# Tuning a minibinder against a cyanobacterial cyclic nucleotide-binding domain

The starting design is a helical minibinder of 89 residues, and modelling gives it no reliable position on its target, a cyanobacterial protein containing a cyclic nucleotide-binding domain. All structures and binding changes here come from computation, not experiment.

Target: MVVSQATRGRTPIELMVSQLDCETIALPTGATIYQRGAAAKAIYGVRRGIVELIDPEGEKTCFRSGEIFCYQDIVWHNGGHRSDAHALTPVEVLRLDRLRFMNLLHNHPTLALQLIGQQHERLREQRSSGTCCY

Starting binder: NKKEIIRIIIIIIKIFYGESGDDEVIKKLEKMYEEAKKNPKGLKRLVKFISEVVKDPEIRKDLIFFIDILFDNEDEENYEKLLKIVKKQ

Predicted starting complex, target first:
Amino acid sequence: MVVSQATRGRTPIELMVSQLDCETIALPTGATIYQRGAAAKAIYGVRRGIVELIDPEGEKTCFRSGEIFCYQDIVWHNGGHRSDAHALTPVEVLRLDRLRFMNLLHNHPTLALQLIGQQHERLREQRSSGTCCY
Amino acid sequence: NKKEIIRIIIIIIKIFYGESGDDEVIKKLEKMYEEAKKNPKGLKRLVKFISEVVKDPEIRKDLIFFIDILFDNEDEENYEKLLKIVKKQ
């Protein structure tokens, strides 16, 4: 049922890339996307490849094609990224600034449902395997 | 518009974290949404209720984040206070 809701509208990645100011960034394996503590000014989406986030405790979370990450970091208006983000494979990532992402949510409120669904599925997989990468 | 957004959030709570998962929770959330539209005290009560119902801290943060954006809450100090309520849980 959730899948058929998602297929009626555009996916999170399709919505991001449709924004005029959305950047597409190609990076090789091992490249840094952002460092923990750096100013959180943008939201990222994985168009292709795998991104790995590492928090201060060393906990790893992987994001794959179709997933959006770090939107929780921009909740702190003057805060920084909670994790290091780096390319685990060659990646193509989308970058959309905070204000554009907020406007996108206002225009497409079902995006919130899709993102919460992605987070819920990610947590379910993590509990099942005990491993968050791959 | 904003009314539909809160109904989406209510549906998410019912499906994934429904502590009771019944119509009473949904009705209470709808009342709290109407109060949240009117003033910041109503928004604080909605945030506190969500923090009590949703156990997973990451999903809780996502809900609070989207509620704040969808209500156009641009008061940085008030937003930080709402997040502190969630973090103390």

Each candidate adds mutations to the current lead, the best binder so far, and is compared with it.

## I8T and Y79L

The sequence containing I8T and Y79L is predicted to bind more loosely. These mutations shrink side chains in binder helices 1 and 5. Neither design docks reliably, so contacts cannot explain the difference. The starting design stays.

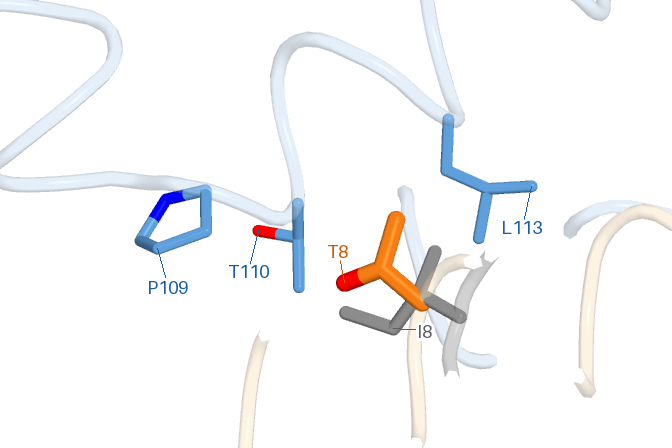
I8T near target P109, T110 and L113, with the old side chain gray, the new one orange and target residues blue. The close-ups each come from a single predicted structure, whose polar contacts are dashed; some don't hold up in repeat predictions, and the text doesn't count them.

## F65V and D68L

In the F65V/D68L variant, predicted recognition of the target is far better. A defined complex emerges, with binder helix 4 placing V65 against target Q72 and V75, and L68 against V75. Trimming a bulky ring and replacing a charge with hydrocarbon may let the helix settle on this patch, though their effects cannot be separated. This becomes the current lead.

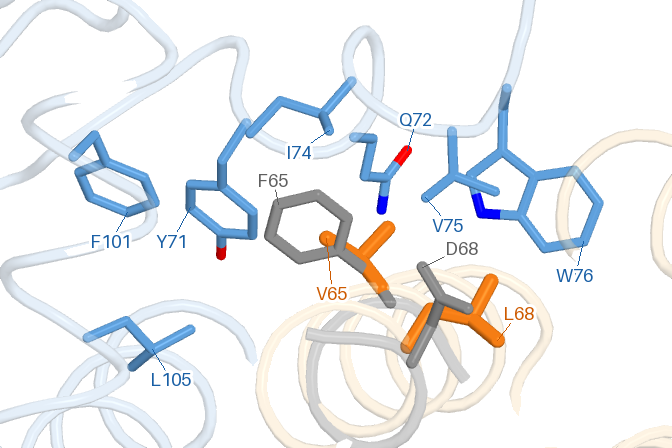
F65V and D68L beside target Q72, V75 and W76.

## I8T and D56Q

For the I8T/D56Q variant, predicted affinity falls sharply. In the lead, I8 rests on target P109 and L113, while loop residue D56 forms a salt bridge with target R127. Threonine offers less nonpolar surface and glutamine has no charge, so either could account for the complex becoming uncertain. Both are dropped.

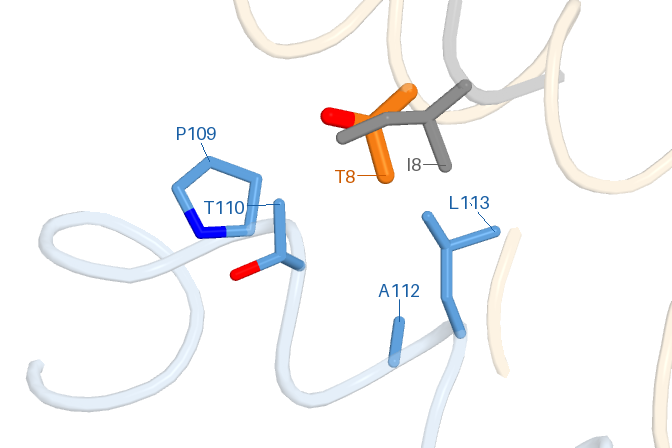
I8T beside target P109, T110 and L113.

## D62F and V65L

D62F with V65L is predicted to be far weaker than the lead, with no dependable docking. Binder D62 had hydrogen-bonded to target Y71, Q72 and Q119, which a phenyl ring cannot do. Leucine may also crowd the spot V65 fills against target Q72 and V75. The lead is unchanged.

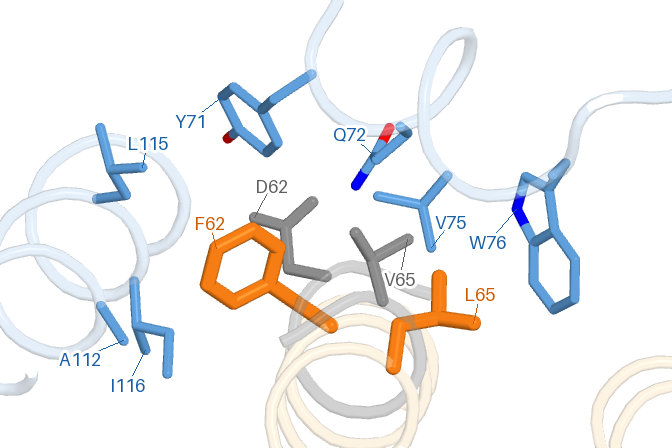
D62F and V65L near target Y71, Q72, V75 and I116.

## L70F and L83K

The sequence containing L70F and L83K is predicted to bind more tightly. In helix 4, F70 keeps leucine's contacts with target L105 and P109 and also reaches A112. In helix 5, K83 only grazes target I74, V75 and G79, where leucine leaned on V75, and binder Y79 gains contact with target R98. Fuller nonpolar packing by the ring is a plausible, unisolated cause. Both mutations enter the lead.

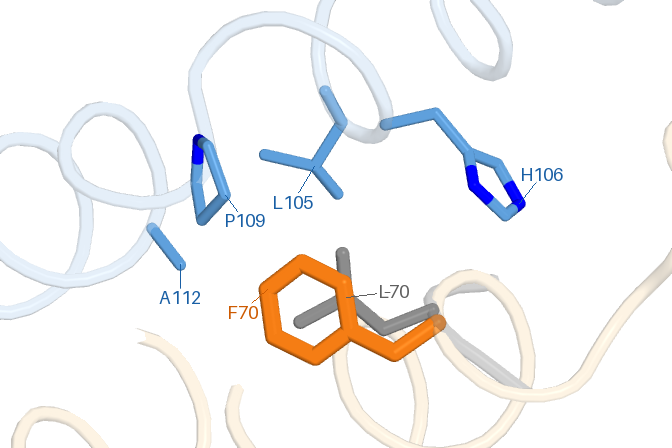
L70F beside target L105, P109 and A112.

## E74L and V86F

In the E74L/V86F variant, predicted recognition is essentially intact. Binder loop position 74 trades target N103 for nonpolar V75 and M102, while F86 keeps target W76 but leaves V75. Binder D72 gains a hydrogen bond to target H106, but binder E76 loses its salt bridge to target R98, among other losses. The changes seem to cancel, and the lead stays.

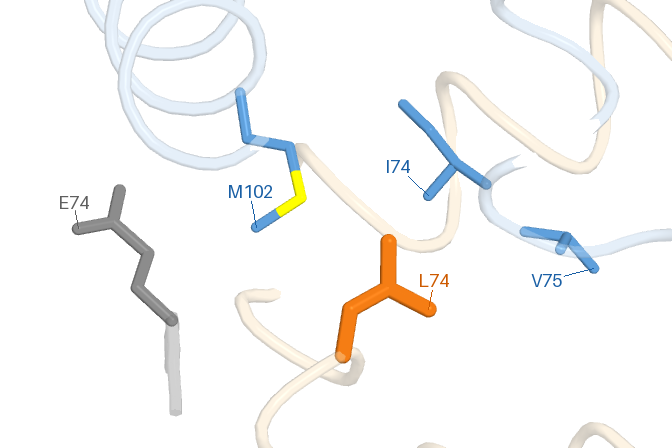
E74L near target I74, V75 and M102, with the old binder laid onto the new pose.

## E4V and I8W

For the E4V/I8W variant, predicted affinity falls. Binder E4 only brushed target P109 and T110, and valine makes no lasting contact. W8 retains target T110 and L113 but loses P109, and binder D62 comes away from target I116. The large indole may fit less well than isoleucine. Neither mutation is kept.

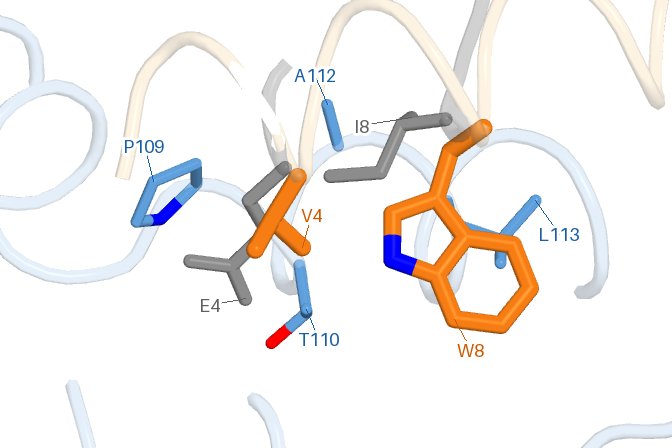
I8W and E4V beside target P109, T110 and L113.

## F16M and F66M

F16M with F66M is predicted to be much weaker, and the placement becomes unreliable. Binder F16 had covered target I116 and H120, while F66 nestled among target Y71, L105, A112, L115 and I116. Methionine is also nonpolar, but its flexible chain probably cannot replace a flat, rigid ring at one or both sites. The phenylalanines stay.

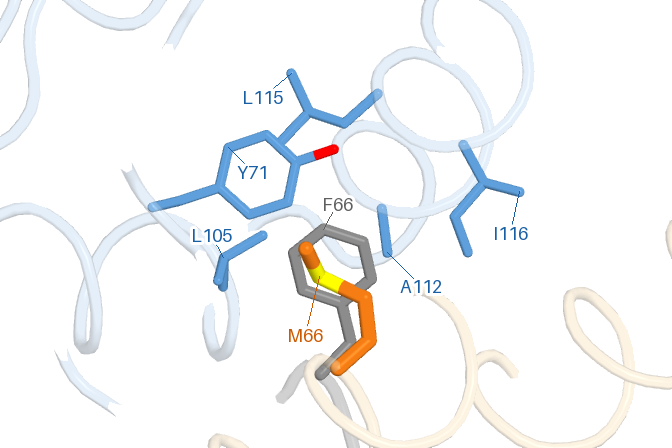
F66M among target Y71, L105, A112, L115 and I116.

## E76I and V86I

The sequence containing E76I and V86I is predicted to bind about as tightly as the lead. Binder position 76 gives up its salt bridge to target R98 and finds no stable replacement. I86 touches target W76 but no longer V75. These helix 5 contacts appear dispensable, but nothing is gained and the lead stands.

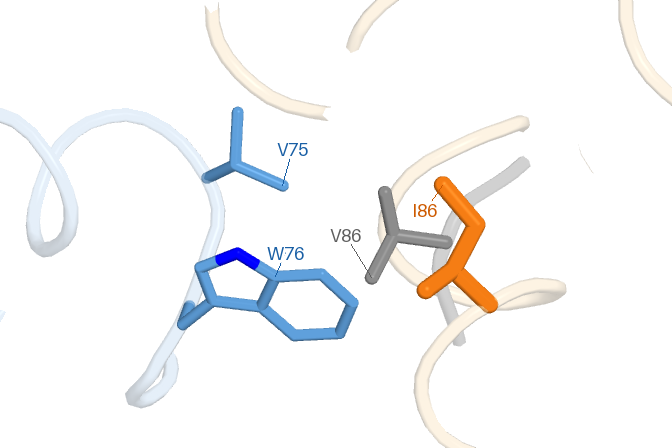
V86I beside target V75 and W76.

## I59F and K61Y

In the I59F/K61Y variant, predicted recognition is far poorer. In helix 4, I59 met target I116, Q119, H120 and L123, but phenylalanine retains only I116. Y61 stays against target Q72 and W76, as lysine did. Despite new contacts elsewhere, hydrogen bonds from binder E58 to target Q72 and binder D62 to target Q119 disappear, suggesting that added bulk unseats this stretch. The candidate is discarded.

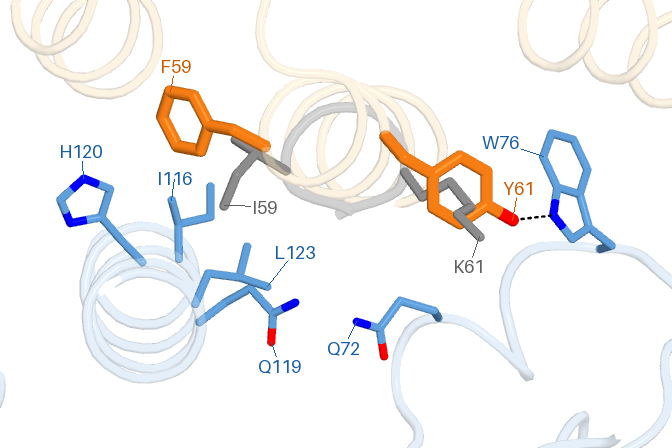
I59F and K61Y near target Q72, W76, I116 and Q119.

## F66Y and V86A

For the F66Y/V86A variant, predicted affinity drops steeply. Y66 has the same target neighbors as phenylalanine, while A86 keeps target W76 and loses V75. Losses elsewhere include binder D62's hydrogen bond to target Q119. Burying a hydroxyl in a mostly nonpolar pocket is a likely cost, although alanine may contribute. The lead is retained.

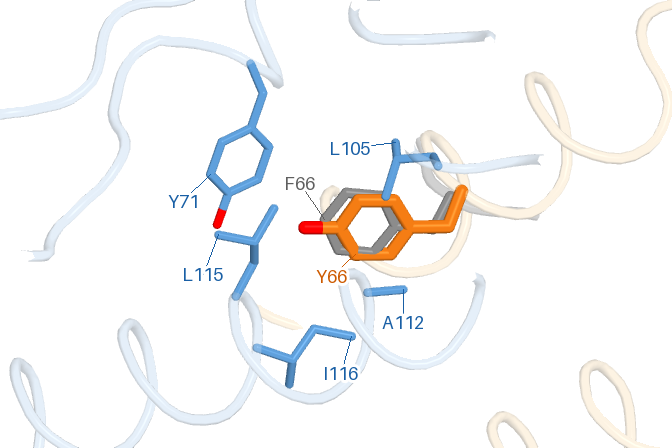
F66Y among target Y71, L105, A112, L115 and I116.

## I8N and K61F

I8N with K61F is predicted to be far weaker, leaving no well-defined complex. Asparagine puts a polar amide where I8 met target P109, T110 and L113. Phenylalanine replaces a lysine that lay along target Q72 and W76, with a backbone hydrogen bond to the latter. Either change could be responsible, and neither is kept.

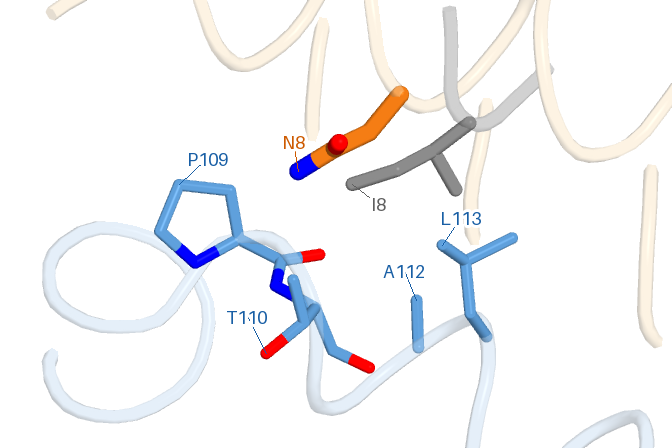
I8N beside target P109, T110 and L113.

## K61R and E74D

The sequence containing K61R and E74D is predicted to bind more loosely. R61 holds on to target W76 but loses Q72, while D74 swaps target N103 for a salt bridge with R98. Binder E58 and D62 again lose hydrogen bonds to target Q72 and Q119, respectively. Preserving charge does not seem enough to preserve this network. The lead stays.

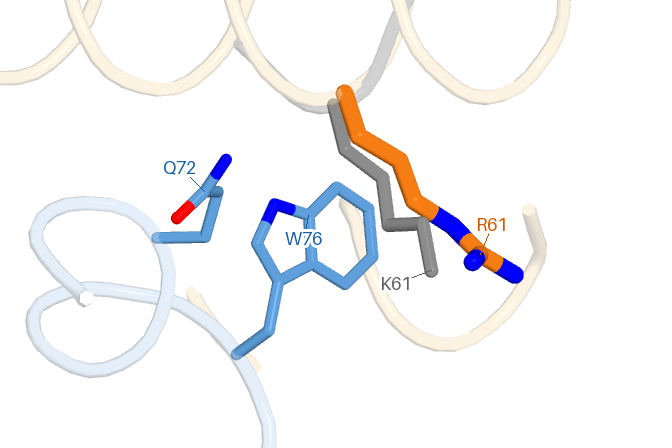
K61R beside target Q72 and W76.

## K61Y and L63W

In the K61Y/L63W variant, predicted recognition is poorer. Y61 touches target Q72 and hydrogen-bonds to W76, and W63 adds target L113 to leucine's contact with I116. However, binder I59 loses target I116, and binder E58 loses its hydrogen bonds to target Q72. That last loss recurs in every docked variant at position 61, hinting that lysine supports those bonds. Both mutations are dropped.

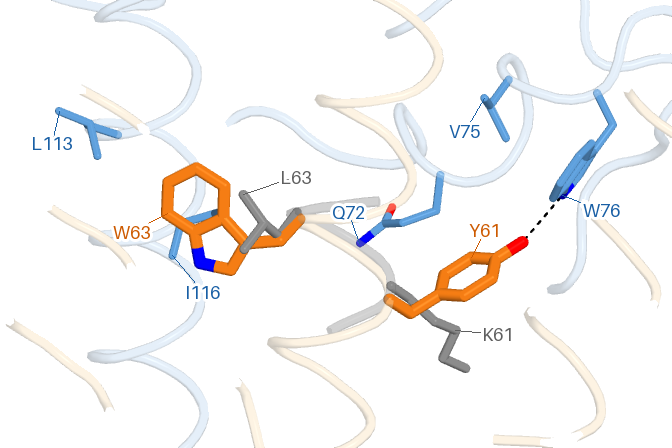
K61Y and L63W near target Q72, W76, L113 and I116.

## F70L and E74I

For the F70L/E74I variant, predicted affinity falls. L70 only skims target L105 and H106, where the ring lay against L105, P109 and A112. I74 gives up glutamate's contact with target N103 and gains nothing lasting. This fits the earlier case for F70, though the mutation again has a partner. The lead is unchanged.

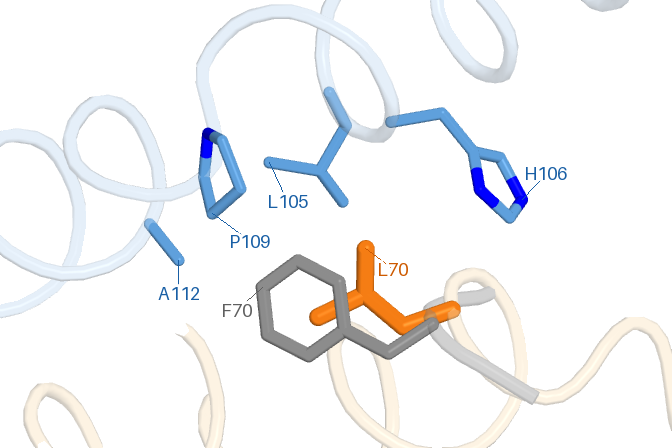
F70L beside target L105, H106, P109 and A112.

## I5K and Y79L

I5K with Y79L is predicted to be stronger than the lead. K5 keeps isoleucine's contact with target P109 and adds a hydrogen bond to H106. L79 leaves target I74 and R98 for nonpolar M102. Binder E80 now forms a salt bridge with target R98, and binder K83 hydrogen-bonds to the target I74 backbone. These gains apparently outweigh some lost packing and K83's proximity to the like-charged R98. Y79L also appeared in a weaker candidate, so its value may depend on context. Both mutations are carried forward.

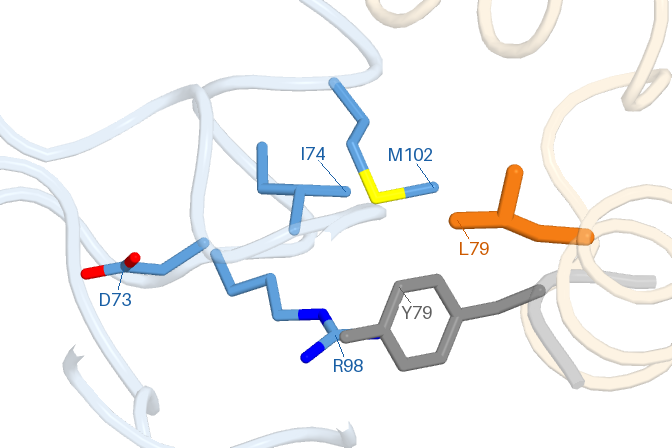
Y79L near target I74, R98 and M102.

## The resulting design

The best design overall carries I5K, F65V, D68L, L70F, Y79L and L83K. It docks with confidence and is predicted to bind far better than the start.

Final binder: NKKEKIRIIIIIIKIFYGESGDDEVIKKLEKMYEEAKKNPKGLKRLVKFISEVVKDPEIRKDLIVFILIFFDNEDEENLEKLKKIVKKQ

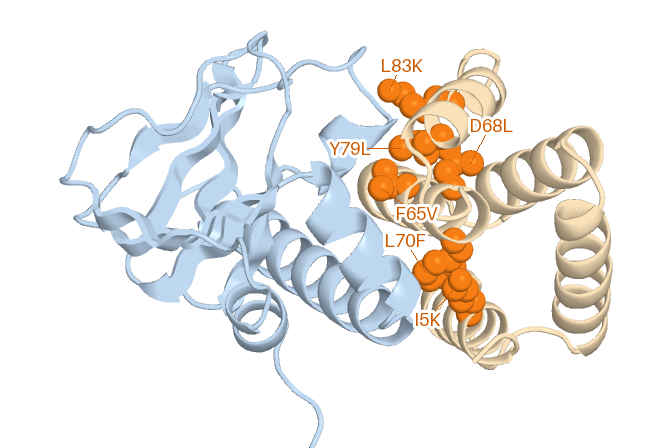
The whole final complex, with the target pale blue, the binder pale orange and side chains that differ from the start as orange spheres.

## What this target wants

Although paired mutations leave individual preferences tentative, the predictions favor a binder anchored by helix 4, with well-fitted nonpolar side chains. F66 fills the pocket of target Y71, L105, A112, L115 and I116, with F70 nearby at target P109. Aliphatic V65 and L68 cover target V75, and I59 sits by target I116 and L123. From helix 1, I8 meets target P109 and L113, and F16 meets target I116 and H120.

The favored polar contacts join binder D62 to target Y71, Q72 and Q119, binder E58 and K61 to target Q72, and binder D56 to target R127. At the edges, K5 and L79 together suit target H106 and M102, while binder positions 74, 76 and 86 tolerate some substitutions.

The predictions argue against polar or oversized residues at binder position 8, added bulk at 59, 61 and 65, and replacing D62 or F66. Even a substitution that keeps its own contacts can accompany lost hydrogen bonds nearby, so check the whole interface.